# Tuning a nanobody against porphobilinogen deaminase

The target is porphobilinogen deaminase from Gammaproteobacteria.

Target sequence: MPIGGYATLEGDELTLNALVGSLDGSQIIRASAKGHKQEAEQLGILVAEQLLAQGADKILAAVYNENVQ

Starting nanobody, numbered sequentially: QVQLQESGGGLVQAGGSLRLSCAASGRDSSNLDTGWFRQAPGKEREFVAAIRWYDDGTKYVDSVKGRFTISRDNSKNTVYLEMNSLKPEDTAVYYCGADLPTLHYQEKVSDYDYWGQGTQVTVSS

Predicted starting complex, target first:
């Protein structure tokens, strides 16, 4: 599955990073967000919204269709 | 990386208007929290306005509320500061700053990693 993510923590500040890539690596969509570590869930949603705004749903649908069959 | 370019400054009479632009370019430049700051001679760079990426929410320093409007045009990857009813005390170099999206308004210089070169606004009385 071409989805990756990681987080870094400096004190109380959490930075989330994510990417979605096509199977052949020709399309890579990246997103990041930062905020307080207690906001981790909301920051995750913010990262997901960024990926969707860049078209991650279309990349994932293409991957899903190839794997289902 | 992210590069920011301000434009639109100039000399204007008190009561006049200007529109500043902050064009973003480079890798990962499309999803940014953006703020406007200004620095008058002999003073520290101070917060003017911010727009956050996730909901286009805006915040202003009290001295510009009702006179300045920050906005975003995603098709041009540009953030604007429309300044109306300008006063001599608005004279400053205006800078745009940008950083990763957050859930809050970023009102401090230290909140922003990327900066433009600044554009001069001069308001004559």
């Amino acid at each position: 599955m071409p989805i990756g993510g990681y987080a870094t923590l400096e004190g109380d500040e959490l930075t989330l990073n994510a990417l979605v890539g096509s199977l052949d690596g020709s399309q890579i969509i990246r997103a990041s967000a930062k905020g307080h570590k207690q906001e981790a869930e909301q920051l995750g949603i913010l990262v997901a919204e960024q990926l969707l705004a860049q078209g991650a749903d279309k990349i994932l649908a293409a991957v899903y269709n190839e794997n289902v069959q | 990386q992210v590069q920011l370019q301000e434009s639109g400054g100039g000399l204007v009479q008190a009561g006049g208007s200007l529109r500043l632009s902050c064009a973003a370019s480079g890798r990962d430049s499309s999803n940014l929290d953006t703020g406007w700051f200004r620095q008058a001679p002999g003073k520290e760079r101070e917060f003017v306005a911010a727009i956050r990426w996730y909901d286009d929410g805006t915040k202003y320093v009290d001295s510009v509320k009702g006179r300045f409007t920050i906005s975003r045009d995603n098709s041009k990857n540009t953030v604007y500061l429309e300044m109306n009813s300008l006063k001599p005390e608005d004279t400053a170099v205006y800078y745009c700053g940008a950083d990763l999206p957050t859930l809050h308004y970023q009102e401090k210089v230290s909140d922003y990693d990327y900066w433009g070169q600044g554009t001069q606004v001069t308001v004559s009385s």

Every structure and outcome here comes from prediction rather than measurement.

## The CDR3 loop at target Glu39 and Lys34

The first mutant, p.His104Gly, removes a binder side chain that rests on target Glu39 and hydrogen-bonds to it. The change appears to have no effect on predicted binding, so the starting design remains the running best. Gly104 makes no lasting contact, but binder Gln106 gains a hydrogen bond to target Lys34, which may compensate.

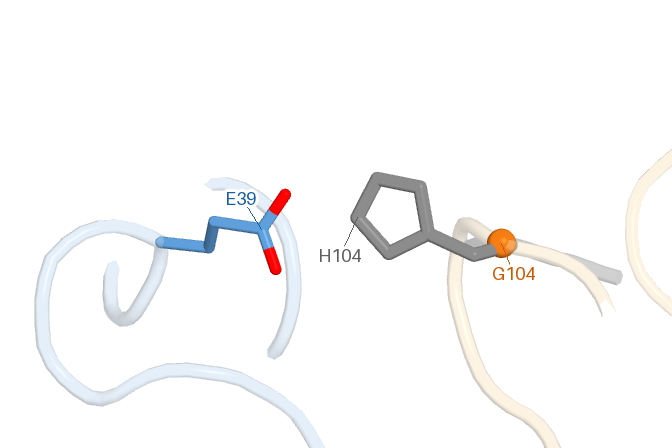
p.His104Gly beside target Glu39, with the old side chain gray, the new residue orange and the target blue. Each close-up shows one of several predicted models, with close polar atoms joined by dashes; only those that persist from model to model count as bonds in the text.

Next, p.Asp99Gln neutralizes the binder's salt-bridge partner for target Lys34. Where this change is made, predicted affinity is preserved, and the running best stands. Gln99 lies against Lys34 and hydrogen-bonds to it, while binder Asn31 gains a hydrogen bond to target Gln50. Binder Asp113 takes over the salt bridge, probably cushioning the loss.

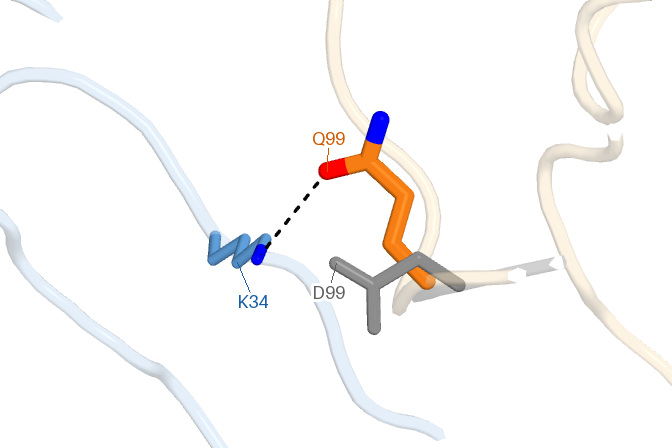
p.Asp99Gln beside target Lys34.

The combination p.Asn31Ser, p.Leu100Glu, p.Thr102Tyr and p.Asp111Tyr alters one residue touching target Gln50 and three touching Lys34, with Leu100 also reaching Ser32. This variant's modelled grip is looser than before, and it is dropped. It has no reliable placement on the target, so contacts cannot tell us which change is responsible.

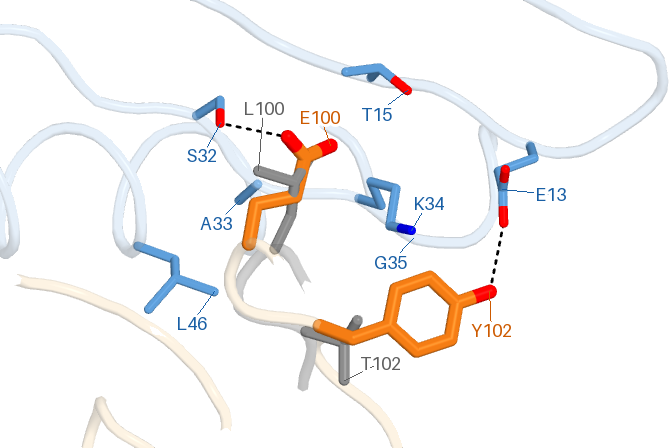
p.Leu100Glu and p.Thr102Tyr near target Ser32, Ala33, Lys34 and Leu46.

Consider p.Thr102Ser, p.His104Gly, p.Gln106Pro and p.Tyr112Val. Beforehand, Thr102 leans on target Lys34, His104 bonds to Glu39, Gln106 grazes Lys34 and Tyr112 has no regular partner. The set tends to leave predicted binding alone and is not kept. Ser102 only brushes target Lys34 and Leu46, the other three make no lasting contact, and binder Leu103 leaves target Leu43. This stretch of the loop seems tolerant.

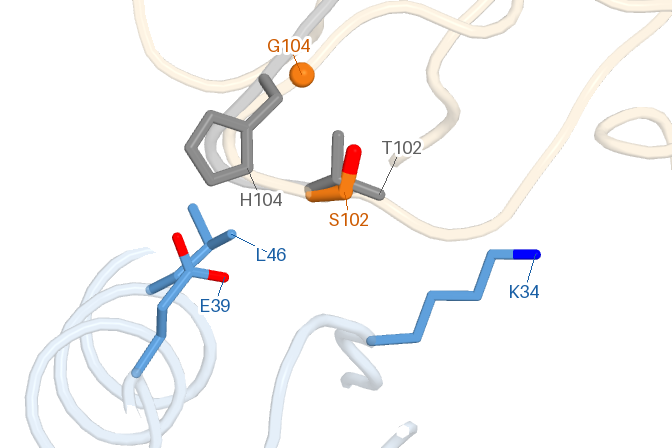
p.Thr102Ser and p.His104Gly near target Lys34, Glu39 and Leu46.

## Along the target strand from Ser32 to Lys34

The change p.Leu100Val shortens a binder side chain lying on target Ser32 and Lys34. It appears to improve predicted binding greatly, and this mutant becomes the running best. Val100 keeps both contacts and adds target Ala33. Valine is compact, branches close to the backbone and favors extended conformations, so it plausibly seats the loop more snugly along the strand.

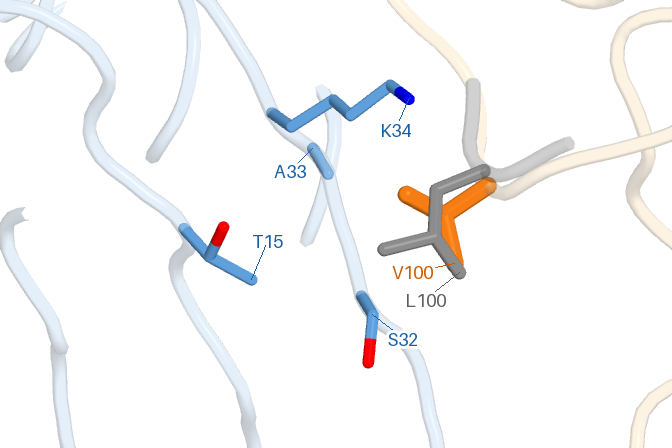
p.Leu100Val with target Thr15, Ser32, Ala33 and Lys34.

At the same position, p.Val100Tyr puts an aromatic ring where valine meets those three strand residues. Predicted affinity falls sharply, and valine stays. Tyr100 touches the same residues, but binder Asp111 loses its backbone hydrogen bond to target Lys34 as binder Asp113 gains a salt bridge there. The bulk may distort the loop: touching the same neighbors need not mean fitting them equally well.

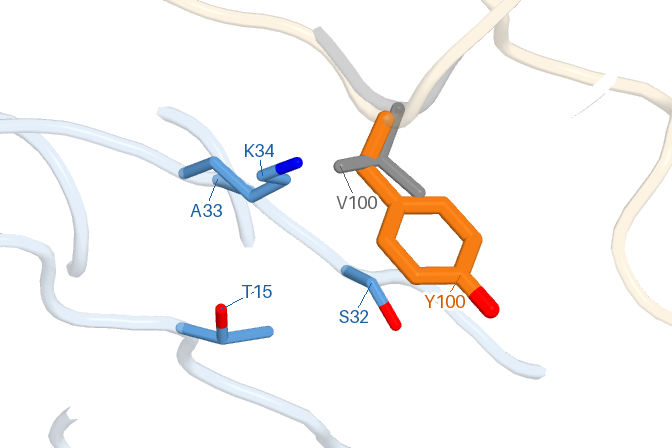
p.Val100Tyr with target Thr15, Ser32, Ala33 and Lys34.

On its own, p.Thr102Ser trims a methyl group from a residue resting on target Lys34. The variant's computed grip is no tighter or looser, so it is set aside. Ser102 still touches Lys34 and hydrogen-bonds to its backbone, and binder Gln106 also bonds to that lysine. The methyl looks dispensable.

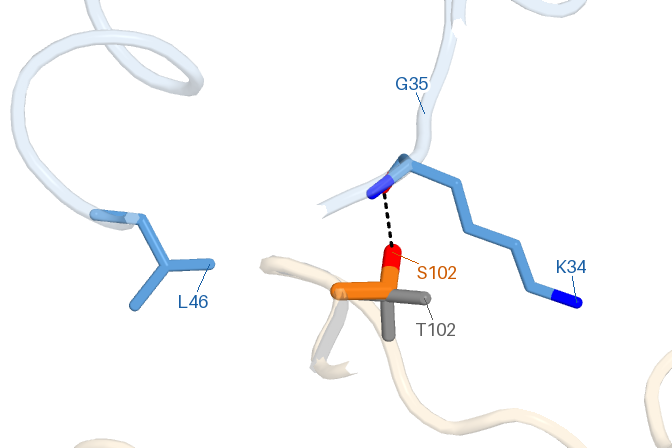
p.Thr102Ser near target Lys34, Gly35 and Leu46.

Now consider p.Asp111Tyr, at a binder residue whose backbone hydrogen-bonds to target Lys34. It tends to worsen predicted binding and is dropped. The bond survives, so the contacts do not explain the result, though losing a negative charge near the lysine might contribute.

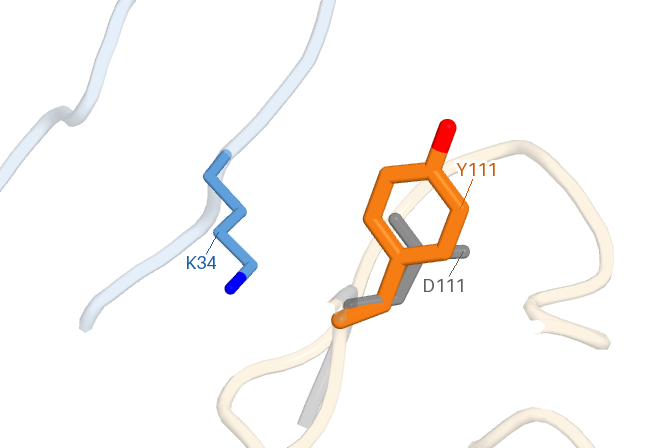
p.Asp111Tyr beside target Lys34.

The change p.Asp99Ala removes a side chain that lies against target Lys34 and pairs with its charge. It appears to have no effect on modelled binding, and the running best holds. Ala99 only skims the lysine, while binder Gln106 gains a hydrogen bond to it. As with glutamine, the salt bridge from position 99 seems optional.

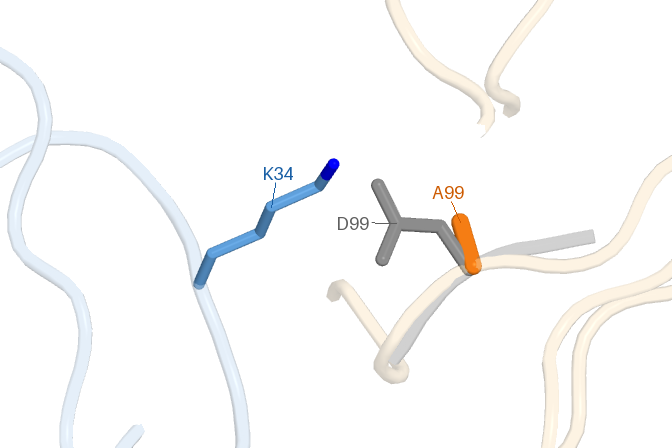
p.Asp99Ala beside target Lys34.

Another mutant combines p.Arg27Lys, p.Pro101Arg, p.Thr102Gly and p.Asp111Glu. Binder Arg27 touches target Arg30, while Thr102 and Asp111 meet target Lys34. Pro101 pairs backbone to backbone with that lysine and rests on target Leu46 and Gln50. With these changes, predicted affinity drops steeply, and none is kept. No dependable bound structure emerges. Losing the rigid proline that spans strand and helix is a plausible cause, but no mutant tests it alone.

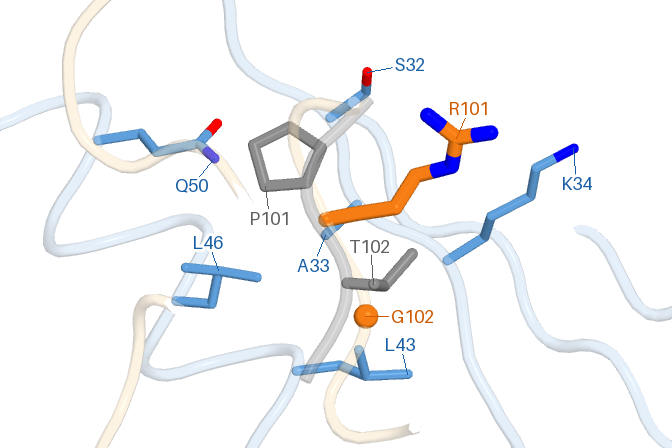
p.Pro101Arg and p.Thr102Gly near target Lys34, Leu43, Leu46 and Gln50.

Then p.His104Gly returns, now alongside Val100, again removing the partner of target Glu39. The predicted grip is about as tight as before, and histidine stays. Once more, glycine loses the contact while binder Gln106 bonds to target Lys34, perhaps an even trade.

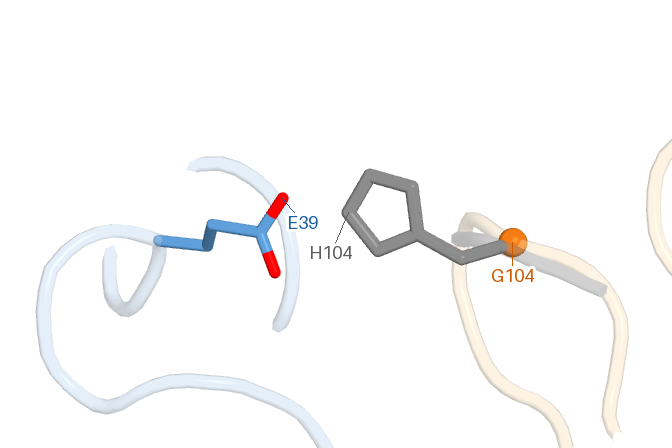
p.His104Gly beside target Glu39.

## The target helix and its neighboring strand

In CDR2, p.Trp53Thr replaces a broad ring covering target Leu46, Glu49, Gln50 and Ala53. This tends to worsen predicted binding, so tryptophan stays. Thr53 has no stable contact, binder Asn31 loses target Gln50, and binder Pro101 loses both Leu46 and Gln50. The ring probably both covers the helix and helps hold other binder loops against it.

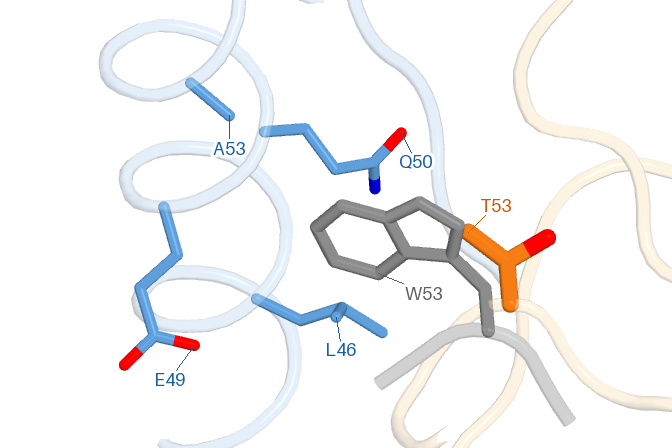
p.Trp53Thr with target Leu46, Glu49, Gln50 and Ala53.

The next mutant carries p.Asn31Gln, p.Asp99Gln, p.Thr102Ser and p.Gln106Arg. Going in, Asn31 touches target Gln50, Asp99 and Thr102 engage target Lys34, and Gln106 has no consistent partner. The set appears to improve predicted binding, and all four changes join the running best.

Gln31 lies against target Gln50 and Gln54, hydrogen-bonding to Gln54 and to the backbone of Gln50. Gln99 rests on target Lys34, which Ser102 and Arg106 only graze. Binder Asp113 gains a salt bridge to that lysine as Asp111 loses its bond, and Trp53 loses target Glu49. The longer reach of Gln31 is an appealing explanation, but the credit belongs to the group.

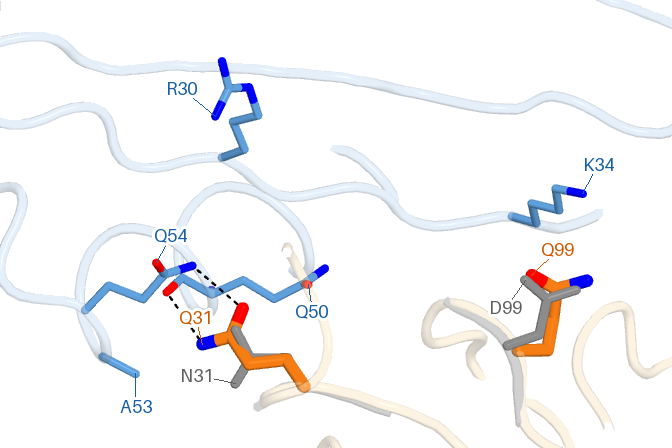
p.Asn31Gln and p.Asp99Gln near target Lys34, Gln50 and Gln54.

In CDR1, p.Arg27Lys swaps a positive residue pressed against the likewise positive target Arg30. Where it is made, expected affinity is preserved, and arginine stays. Lys27 no longer rests on Arg30 but remains close, so any repulsion presumably persists.

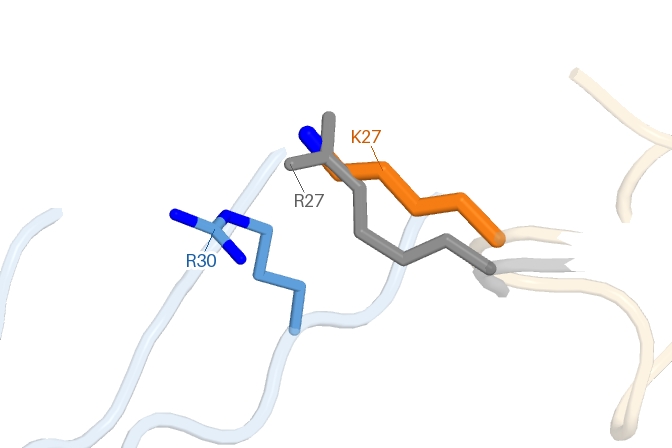
p.Arg27Lys beside target Arg30.

Back in CDR2, p.Tyr54Arg replaces a ring that sits on target Leu46. This variant's predicted grip is tighter, making it the running best. Arg54 keeps the Leu46 contact and adds a salt bridge to target Glu49, while binder Gln31 gains another hydrogen bond to target Gln50. Arginine likely suits this spot because its hydrocarbon stem can cover the leucine while its charged tip reaches the acid.

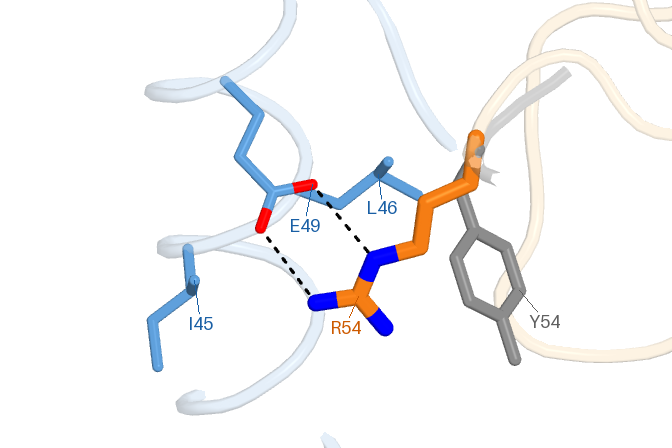
p.Tyr54Arg with target Ile45, Leu46 and Glu49.

Consider p.Asp28Glu, p.Gln31His, p.Val100Ser and p.His104Lys together. On the target, the old residues respectively touch Arg30, the Gln50 and Gln54 pair, the strand from Ser32 to Lys34, and Glu39. The combination tends to worsen predicted binding severely and is discarded.

Glu28 still meets Arg30, but His31 keeps its hydrogen bond only to Gln54. Ser100 bonds to target Ser32 yet loses Lys34, Lys104 finds no lasting partner, and binder Trp53 leaves target Ala53. Given the earlier sensitivity of position 100, serine is a reasonable suspect, though its effect is not isolated.

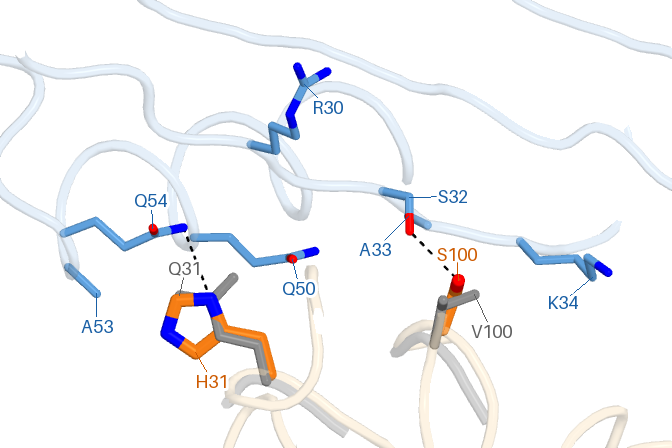
p.Gln31His and p.Val100Ser near target Ser32, Ala33, Lys34, Gln50 and Gln54.

The change p.Leu103Ile reshapes a CDR3 side chain nestled among target Glu39, Gln42, Leu43 and Leu46. It appears to have no effect on computed binding, so leucine stays. Ile103 keeps only Glu39 and Gln42, while binder Ser102 gains a hydrogen bond to the backbone of target Lys34, possibly offsetting the lost packing.

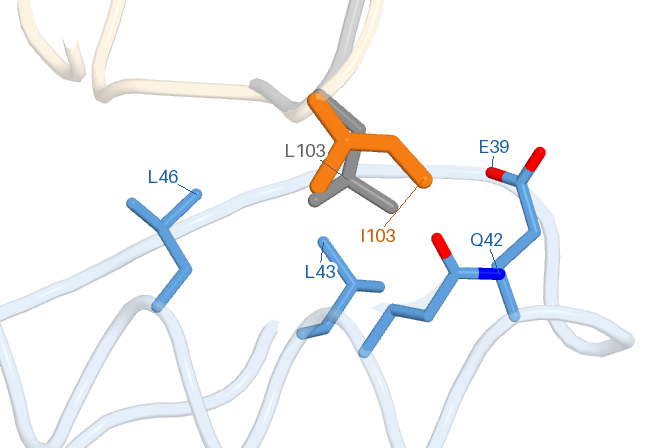
p.Leu103Ile with target Glu39, Gln42, Leu43 and Leu46.

## The whole interface

The best design overall carries p.Asn31Gln, p.Tyr54Arg, p.Asp99Gln, p.Leu100Val, p.Thr102Ser and p.Gln106Arg. It is predicted to bind far better than the starting nanobody, with a confidently modelled interface.

Final sequence: QVQLQESGGGLVQAGGSLRLSCAASGRDSSQLDTGWFRQAPGKEREFVAAIRWRDDGTKYVDSVKGRFTISRDNSKNTVYLEMNSLKPEDTAVYYCGAQVPSLHYREKVSDYDYWGQGTQVTVSS

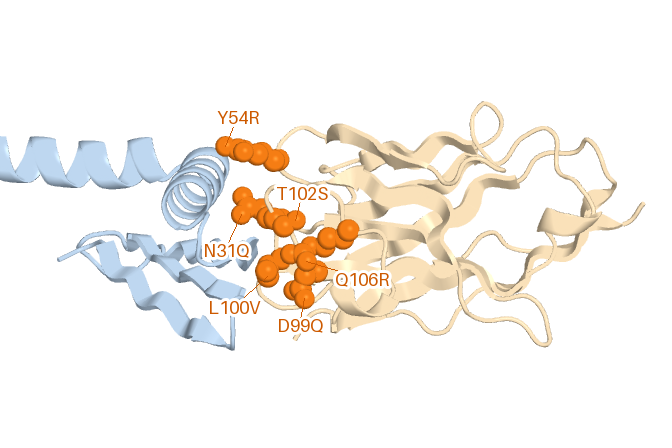
The final complex, with the target pale blue, the binder pale orange and side chains that differ from the start as orange spheres.

The predictions favor a binder that holds the target's strand and helix together. Against the strand from Ser32 to Lys34, binder position 100 does best with compact, nonpolar valine, far ahead of leucine or tyrosine. Beside it, Pro101 bonds to the backbone of target Lys34 and touches the helix, so it looks worth keeping.

On the helix, the models prefer a large aromatic at binder position 53 and a long, positive side chain at 54 that reaches both target Leu46 and Glu49. Glutamine at 31 offers hydrogen bonds to target Gln50 and Gln54, although its benefit is seen only in combination. Binder positions 27, 99 and 102 to 104 each tolerate the single changes tried, even when a salt bridge or hydrogen bond disappears.

The predictions argue against bulk at 100, a small replacement for Trp53 and tyrosine at 111. Less certainly, since the evidence comes from combined changes, they also discourage polar or charged residues at 100 and replacing Pro101.